Side-chain swaps in a minibinder for a bacterial nucleotidyl transferase domain

The target, a bacterial polymerase nucleotidyl transferase domain-containing protein: MMRDRNLIKIKKVIESIFPKCRIILFGSKVRGDADELSDYDILVIVKQNLSIKEKRYYASFIQKKLADIPLDVIVKTEMDIPEHLKRVESVVKEAIKMGVVI

The starting binder, 88 residues long: SLRDLLFDVQVMIAQLEAGGLADLRAYLRANPRARRSVGRELGPKYSALLRQLVVDGTEGQDPAEVEEDRAELLAAMKALRERIEAAQ

Predicted starting complex, target first:
Amino acid sequence: MMRDRNLIKIKKVIESIFPKCRIILFGSKVRGDADELSDYDILVIVKQNLSIKEKRYYASFIQKKLADIPLDVIVKTEMDIPEHLKRVESVVKEAIKMGVVI
Amino acid sequence: SLRDLLFDVQVMIAQLEAGGLADLRAYLRANPRARRSVGRELGPKYSALLRQLVVDGTEGQDPAEVEEDRAELLAAMKALRERIEAAQ
């Protein structure tokens, strides 16, 4: 059960933009070494094709909508994911392997 | 701190002025909190730009567009430096 009010708000805002997306919380909030001031690290995986500039636009838009939350948002498409999984180091790979779908 | 923030901003400006993105990426990979704190002070637009250039990469992007984006980030970084210096 998701009881974090910030996560509820994050999910609602993101789903209002991308109704058919996957939202993954990762980073310190998942590892258990977070405090109340730690950032929420969020990966959004969308089904539709987006250009690099569109991914950047939507990440910025989400952060603006949630300006009162310490939030770091990454927007990717499903087509982006295989390449990130091949990398030696990738924040996206960490999010997929270690993160929690919200 | 404001002092730590100014230091990171000055390093990042020097790296952006040298051209390319490799040194900036290496610095911020070694200092992930610097990327987040500088990004937060840049605001949502430039935070997303910084993340895309440093974390996501520019694969498949037109080199001319990458250069425009790098220059835009540099200008934003210089504006941030001015704000920090004025606050001291």
């Amino acid at each position: 059960m998701m009881r974090d009010r910030n996560l509820i708000k994050i999910k609602k805002v993101i789903e209002s933009i991308f109704p058919k997306c996957r939202i993954i919380l990762f980073g310190s909030k998942v590892r258990g070494d977070a405090d109340e001031l730690s950032d929420y690290d969020i990966l959004v995986i969308v089904k539709q094709n987006l250009s690099i500039k569109e991914k950047r636009y939507y990440a910025s838009f989400i952060q603006k909508k949630l300006a009162d939350i310490p939030l770091d948002v990454i927007v990717k498409t499903e087509m982006d994911i295989p390449e990130h999984l091949k990398r030696v180091e990738s924040v996206v790979k960490e999010a997929i392997k270690m993160g929690v779908v919200i | 701190s404001l002092r730590d923030l100014l230091f990171d901003v000055q390093v990042m400006i020097a790296q952006l002025e040298a051209g390319g993105l490799a040194d900036l990426r290496a610095y911020l990979r070694a200092n992930p909190r610097a990327r987040r704190s500088v990004g937060r002070e840049l605001g949502p637009k430039y935070s997303a730009l910084l993340r895309q250039l440093v974390v996501d990469g520019t694969e498949g992007q037109d080199p001319a567009e990458v250069e425009e984006d790098r220059a835009e980030l540099l200008a934003a970084m210089k504006a941030l430096r001015e704000r920090i210096e004025a606050a001291q």

The target's site has an acidic patch, formed by Asp39 in a loop and Asp41 and Asp72 on strands. Nearby are a helix bearing Ile52, Lys53, Arg56, Ala59, Ser60, Gln63 and Lys64, and a strand bearing Ile74 and Lys76. The binder meets this surface with its third, fourth and fifth helices.

All structures and effects on binding here are computed predictions, and none is measured. Each step is compared with the parent, the best design up to that point.

Problem 1. Should we expect tyrosine in place of Arg36, in the binder's third helix, to leave binding intact or change it?

Solution. Change it, for the worse, by prediction. Arg36 forms salt bridges with the target's Asp41 and Asp72. Neutral tyrosine cannot make these, which probably explains why the variant has no reliable bound structure. The parent stays.

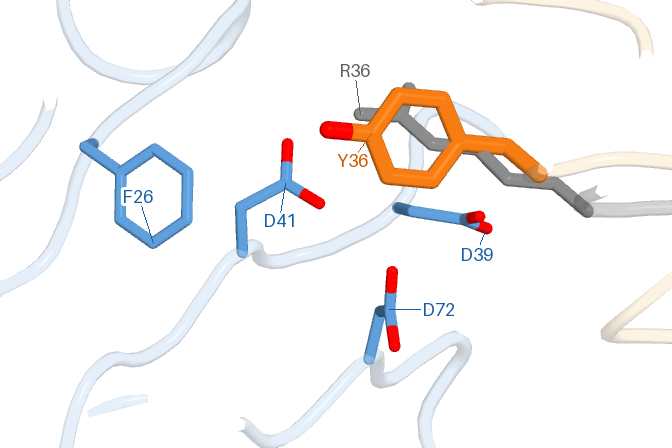
Tyrosine in place of Arg36 near the target's Asp39, Asp41 and Asp72, with the old side chain gray, the new one orange and target residues blue. The close-ups each come from a single predicted structure, whose polar contacts are dashed; the description keeps to bonds found in a majority of the models.

Problem 2. Do alanine in place of Glu41 and glutamate in place of Asp69, in the binder's third and fifth helices, disrupt association?

Solution. No, predicted association is greatly promoted, and both swaps carry forward. Binder position 41 makes no lasting contact either way, and position 69 keeps its salt bridge to the target's Arg56. The binder's Pro44 gains a backbone hydrogen bond to the target's Ser60, Ala48 gains packing against Ala59, and Arg51 gains a salt bridge to Asp41. The binder's Arg51 also loses hydrogen bonds to Gln63 and Val73, and its Val55 leaves Val91. Removing an acid from the helix facing the acidic patch may help, but this step cannot separate the swaps.

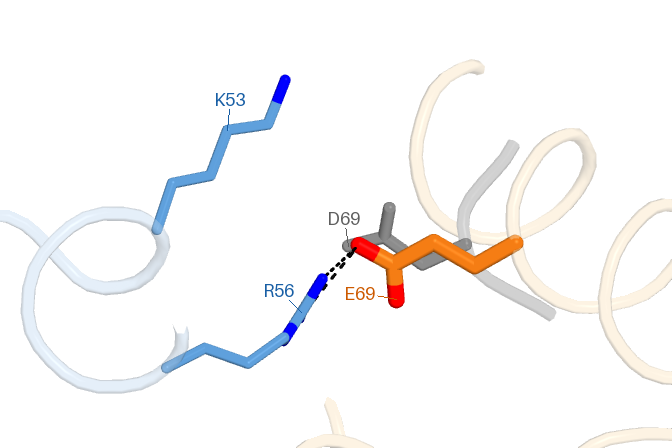
Glutamate in place of Asp69, with the target's Lys53 and Arg56.

Problem 3. Would a variant with lysine in place of Arg36 and asparagine in place of Arg40, both in the third helix, bind less well than the parent?

Solution. Yes, far less well in the model. The parent's Arg36 bridges the target's Asp39, Asp41 and Asp72, while lysine keeps only the Asp41 bridge and packing against Asp39. Asn40 loses Arg40's bridge to Asp39. Arginine's broad charged tip seems suited to clustered acids, though either swap could cause the decline. Neither is kept.

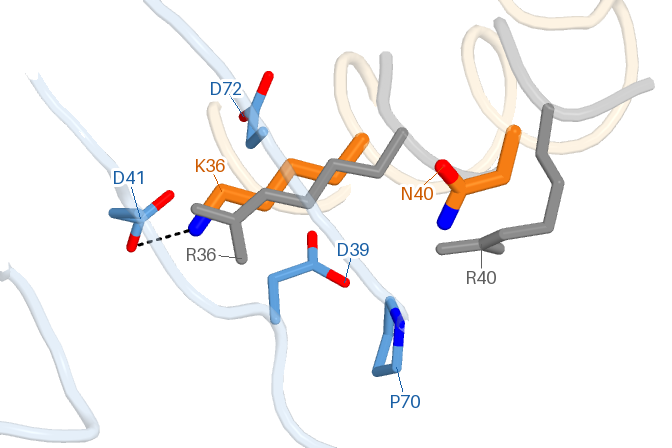
Lysine in place of Arg36 and asparagine in place of Arg40, with the target's Asp39, Asp41 and Asp72.

Problem 4. Does isoleucine in place of Arg51, in the fourth helix, improve binding, or is it a liability?

Solution. It improves predicted binding and joins the parent. Arg51 bridges the target's Asp41 and lies against Asp72 and Ile74, whereas isoleucine only rests on Asp72. The contacts do not explain the gain. Perhaps a compact side chain fits better where the binder's Arg35 and Arg36 already serve the acids.

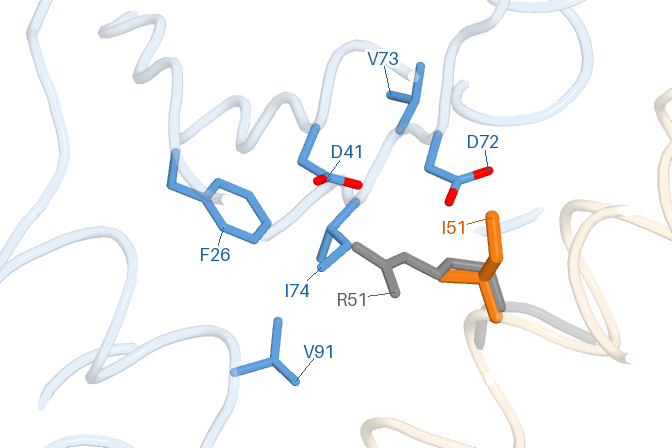
Isoleucine in place of Arg51, near the target's Asp41, Asp72 and Ile74.

Problem 5. How would alanine in place of Ser47, in the fourth helix, change the interaction?

Solution. It is expected to weaken it, so serine stays. Serine hydrogen-bonds to the target's Gln63, while alanine lacks the hydroxyl and only grazes that residue. The lost bond is the likely cost.

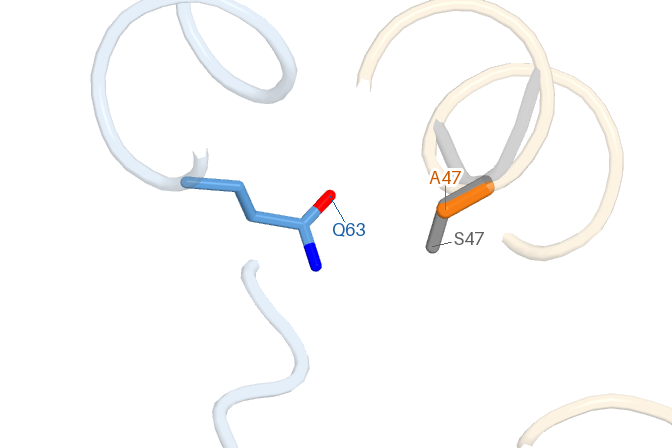
Alanine in place of Ser47, with the target's Gln63.

Problem 6. Does asparagine in place of Pro44, in the fourth helix, represent an improvement in binding?

Solution. No, a predicted regression, and it is dropped. Proline nestles against the target's Ser60 and Lys64. Asparagine keeps the backbone hydrogen bond to Ser60 but packs against Gln63 and Lys64, while the binder's Asp56 gains a hydrogen bond to the target's His84. Proline's rigid ring may seat this helix better.

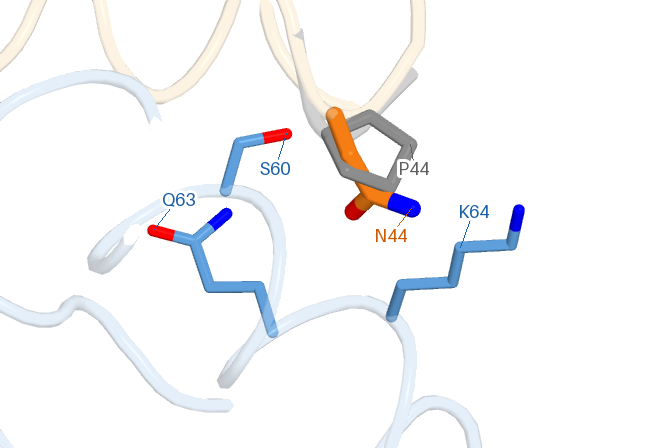
Asparagine in place of Pro44, with the target's Ser60, Gln63 and Lys64.

Problem 7. Should we expect glutamate in place of Arg35, in the third helix, to leave binding intact or change it?

Solution. Change it, much for the worse, in the model. Arg35 pairs with the target's Asp72, and the variant cannot be placed on the target with confidence. Repulsion between acids is the likely cause, and arginine stays.

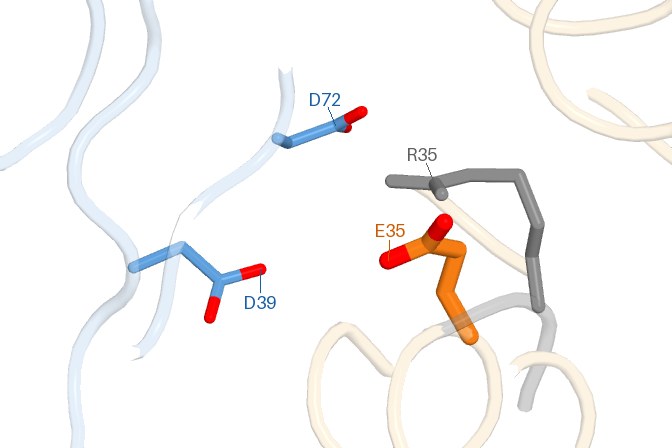
Glutamate in place of Arg35, with the target's Asp39 and Asp72.

Problem 8. Does phenylalanine in place of Leu49, in the fourth helix, disrupt association?

Solution. No, predicted association is essentially unaffected. Both side chains lie against the target's Arg56, whose long stem apparently accepts either nonpolar partner. With no clear gain, the parent keeps leucine.

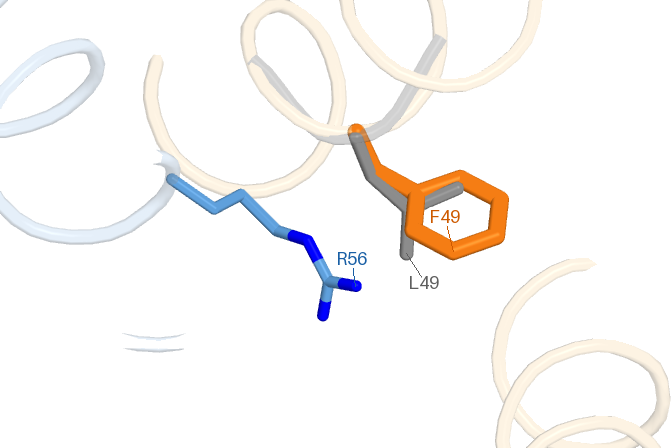
Phenylalanine in place of Leu49, with the target's Arg56.

Problem 9. Would a variant with glutamine in place of Pro44 and phenylalanine in place of Gln52, both in the fourth helix, bind less well than the parent?

Solution. Yes, it is predicted to bind far less well, and is discarded. The parent's Pro44 sits on the target's Ser60 and Lys64, and its Gln52 hydrogen-bonds to Arg56 and the backbone of the target's Ile52. The variant has no dependable placement. It gives up both a rigid ring and the hydrogen-bonding amide at 52, so the blame cannot be divided.

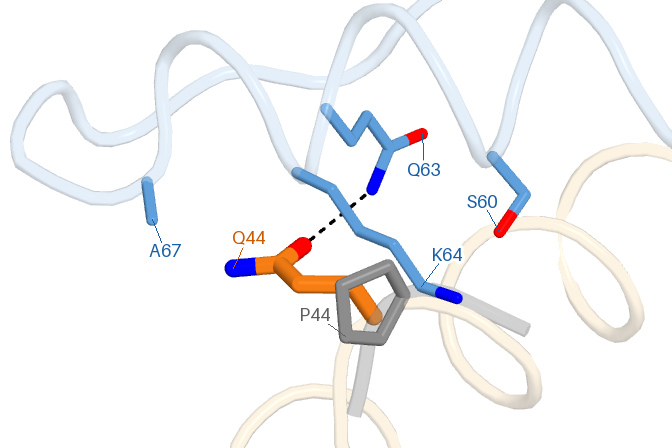
Glutamine in place of Pro44, near the target's Ser60, Gln63 and Lys64.

Problem 10. Do aspartate in place of Ala48 and aspartate in place of Val55, both in the fourth helix, improve binding, or are they a liability?

Solution. Together they are a severe predicted liability, and neither is kept. Ala48 fits against the target's Ala59 and Ser60, while Val55 touches Ile74 and makes a backbone hydrogen bond with Arg87. No convincing complex emerges for the variant. Burying charge at either snug contact could be responsible.

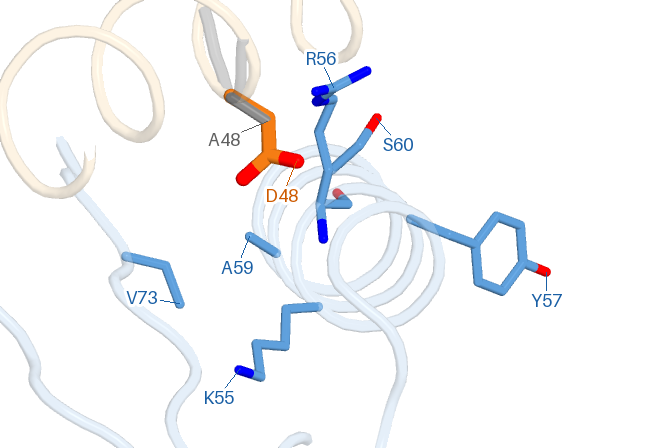
Aspartate in place of Ala48, laid onto the parent's pose near the target's Arg56, Ala59 and Ser60.

Problem 11. How would valine in place of Leu49, in the fourth helix, change the interaction?

Solution. It would weaken it, by prediction, so leucine stays. Valine still touches the target's Arg56, so the contacts offer no clear reason. It may cover that residue less well than leucine or phenylalanine, and it generally suits helices less.

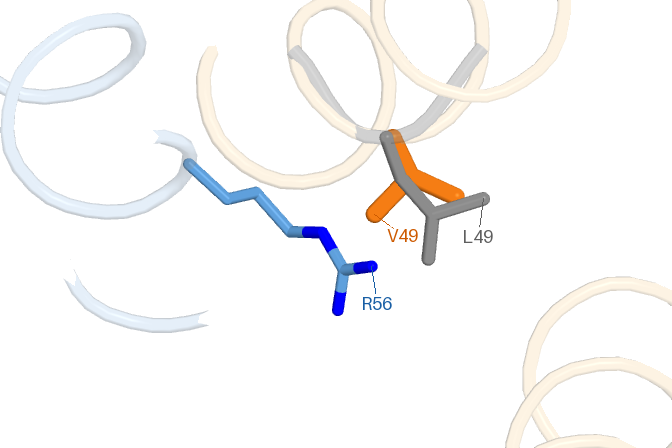
Valine in place of Leu49, with the target's Arg56.

Problem 12. Does isoleucine in place of Glu65, in the fifth helix, represent an improvement in binding?

Solution. No, a computed regression, and glutamate stays. Glu65 forms a salt bridge with the target's Lys53, whereas isoleucine finds no lasting partner. A polar side chain seems to suit this spot better.

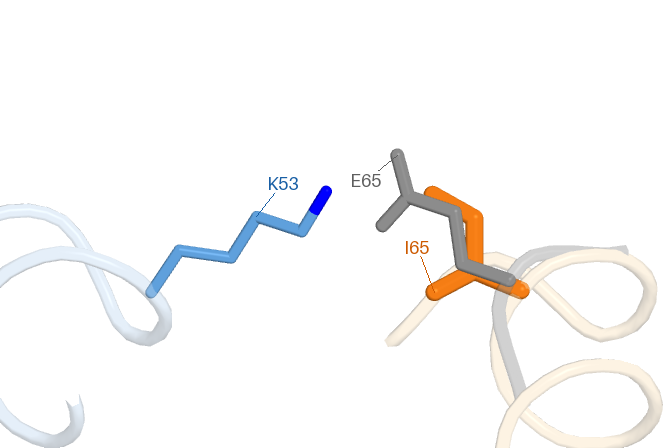
Isoleucine in place of Glu65, with the target's Lys53.

Problem 13. Should we expect aspartate in place of Pro44, in the fourth helix, to leave binding intact or change it?

Solution. Change it, with a large predicted loss, so proline stays. Aspartate lies against the target's Gln63 and Lys64 but loses both the packing and the backbone hydrogen bond at Ser60. The binder's Ala48 also leaves the target's Ala59. As with asparagine, the helix appears less well seated.

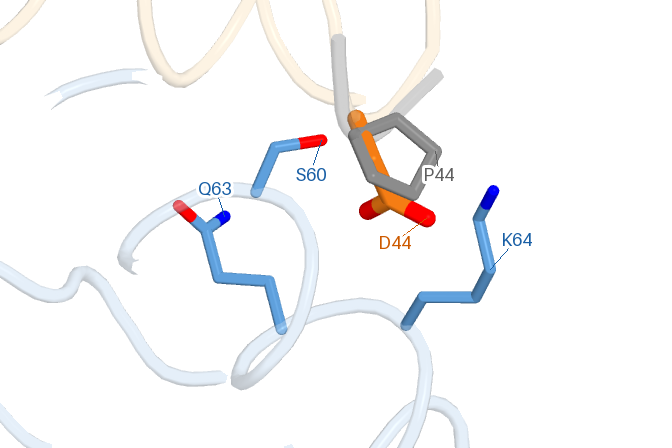
Aspartate in place of Pro44, with the target's Ser60, Gln63 and Lys64.

Problem 14. Does glutamate in place of Arg40, in the third helix, disrupt association?

Solution. Yes, modelled association is badly disrupted, and the swap is dropped. Arg40 pairs with the target's Asp39, and the variant settles into no trustworthy arrangement. Reversing the charge probably turns attraction into repulsion.

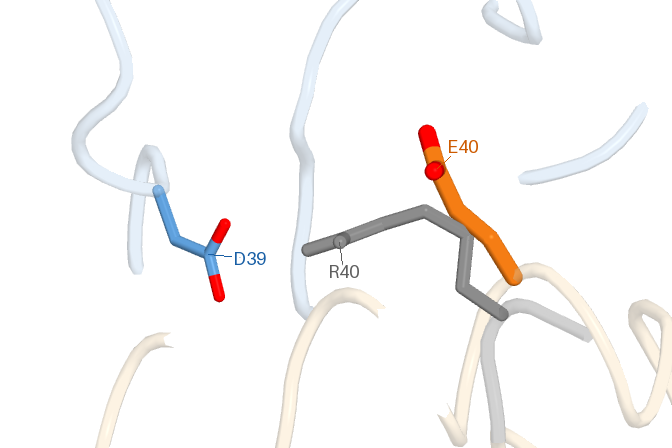
Glutamate in place of Arg40, with the target's Asp39.

Problem 15. Would a variant with glutamine in place of Ser47, in the fourth helix, bind less well than the parent?

Solution. Yes, far less well by prediction, so serine stays. Glutamine trades the hydrogen bond to the target's Gln63 for packing, and reaches on to bond with Asp72 and the Leu71 backbone. The binder's Val55 and Glu69 gain packing on the target's Val91 and Arg56, respectively. However, the binder's Arg36 loses its bridges to Asp41 and Asp72, and Pro44 stops packing against Ser60. The longer side chain seems to displace more valuable contacts.

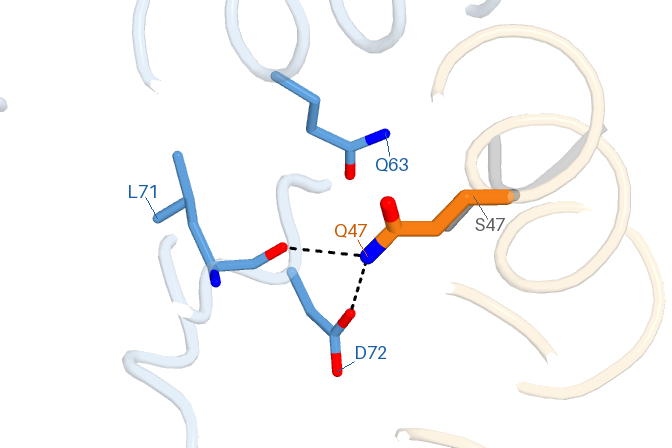
Glutamine in place of Ser47, with the target's Gln63, Leu71 and Asp72.

Problem 16. Does aspartate in place of Ser47, in the fourth helix, improve binding, or is it a liability?

Solution. It is a large predicted liability, and is not kept. Aspartate preserves the hydrogen bond to the target's Gln63 but brings negative charge close to Asp72. The binder's Arg36 loses the target's Asp41, and Pro44 loses Ser60. The bond apparently helps only when it comes from a small, neutral side chain.

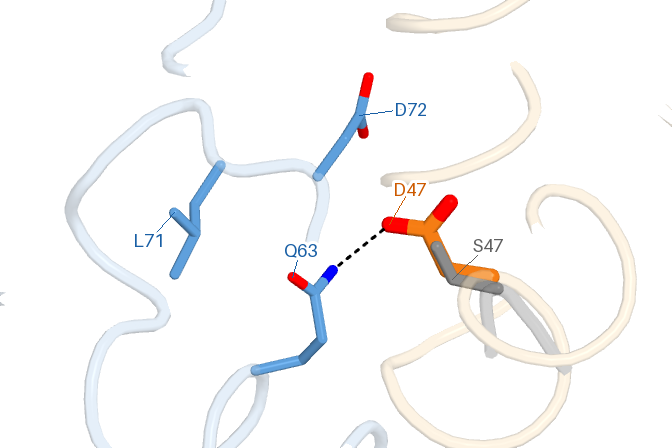
Aspartate in place of Ser47, with the target's Gln63, Leu71 and Asp72.

Problem 17. How would aspartate in place of Glu69, in the fifth helix, change the interaction?

Solution. It is predicted to strengthen it, and this return to the starting residue carries forward. Either acid bridges the target's Arg56. With the shorter one, the binder's Ala48 also packs against Arg56, though Glu65 loses its bridge to the target's Lys53. Aspartate may hold Arg56 in a better position. This suggests that Ala41 supplied the gain in step 2, although position 51 has changed since then.

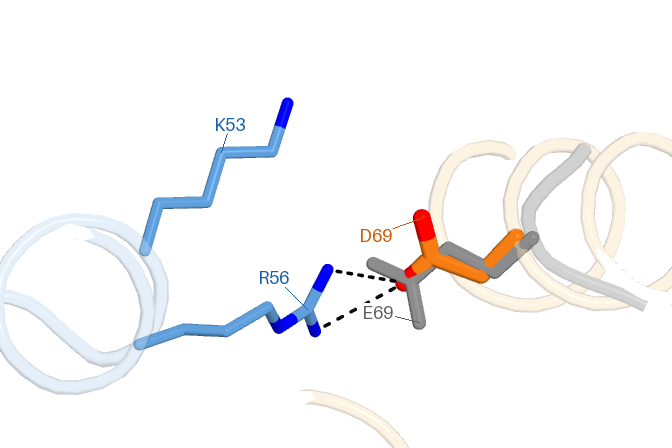
Aspartate in place of Glu69, with the target's Lys53 and Arg56.

Problem 18. Do phenylalanine in place of Leu28 and leucine in place of Met77, in the second and fifth helices, represent an improvement in binding?

Solution. No, a large predicted regression, and neither is kept. Neither original residue steadily touches the target, yet the variant has no reliable bound structure. Contacts cannot explain this, but one or both swaps may disturb the binder's own packing.

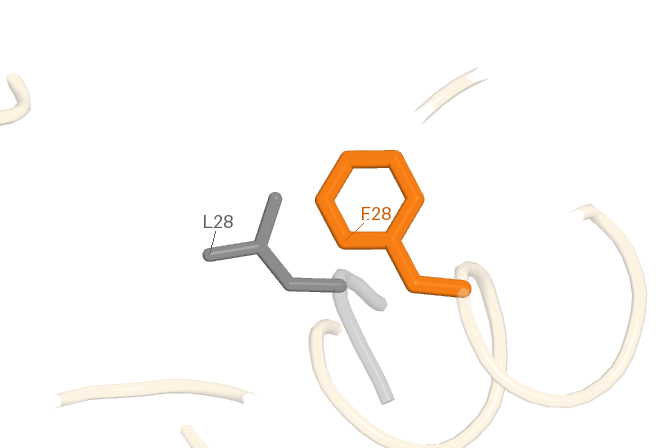
Phenylalanine in place of Leu28, with no target residue close enough to draw.

The best design comes from step 17 and differs from the start by alanine in place of Glu41 and isoleucine in place of Arg51. Its interface is modelled with confidence, and its predicted binding is far better than the starting binder's.

The final sequence: SLRDLLFDVQVMIAQLEAGGLADLRAYLRANPRARRSVGRALGPKYSALLIQLVVDGTEGQDPAEVEEDRAELLAAMKALRERIEAAQ

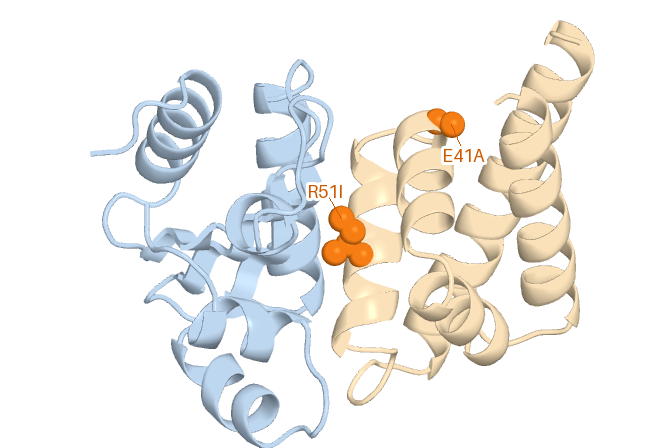
The final complex, with the target pale blue, the binder pale orange and side chains that differ from the start as orange spheres.

For this target, the predictions favor arginines at binder positions 35, 36 and 40, facing the target's Asp39, Asp41 and Asp72. Along the fourth helix they favor rigid proline at 44 against Ser60, small neutral serine at 47 for Gln63, leucine or phenylalanine at 49 against Arg56, and isoleucine over arginine at 51. Aspartate at 69 is the preferred partner for the target's Arg56, and glutamate is preferred to isoleucine at 65. The binder's Ala41, Ala48, Gln52 and Val55 also belong to the favored design, though they were changed only in pairs of swaps.

The predictions disfavor acids at binder positions 35, 40, 44 and 47, tyrosine at 36, alanine or a long side chain at 47, and valine at 49. They also advise caution with charge at the close contacts of 48 and 55, and with nonpolar swaps away from the interface.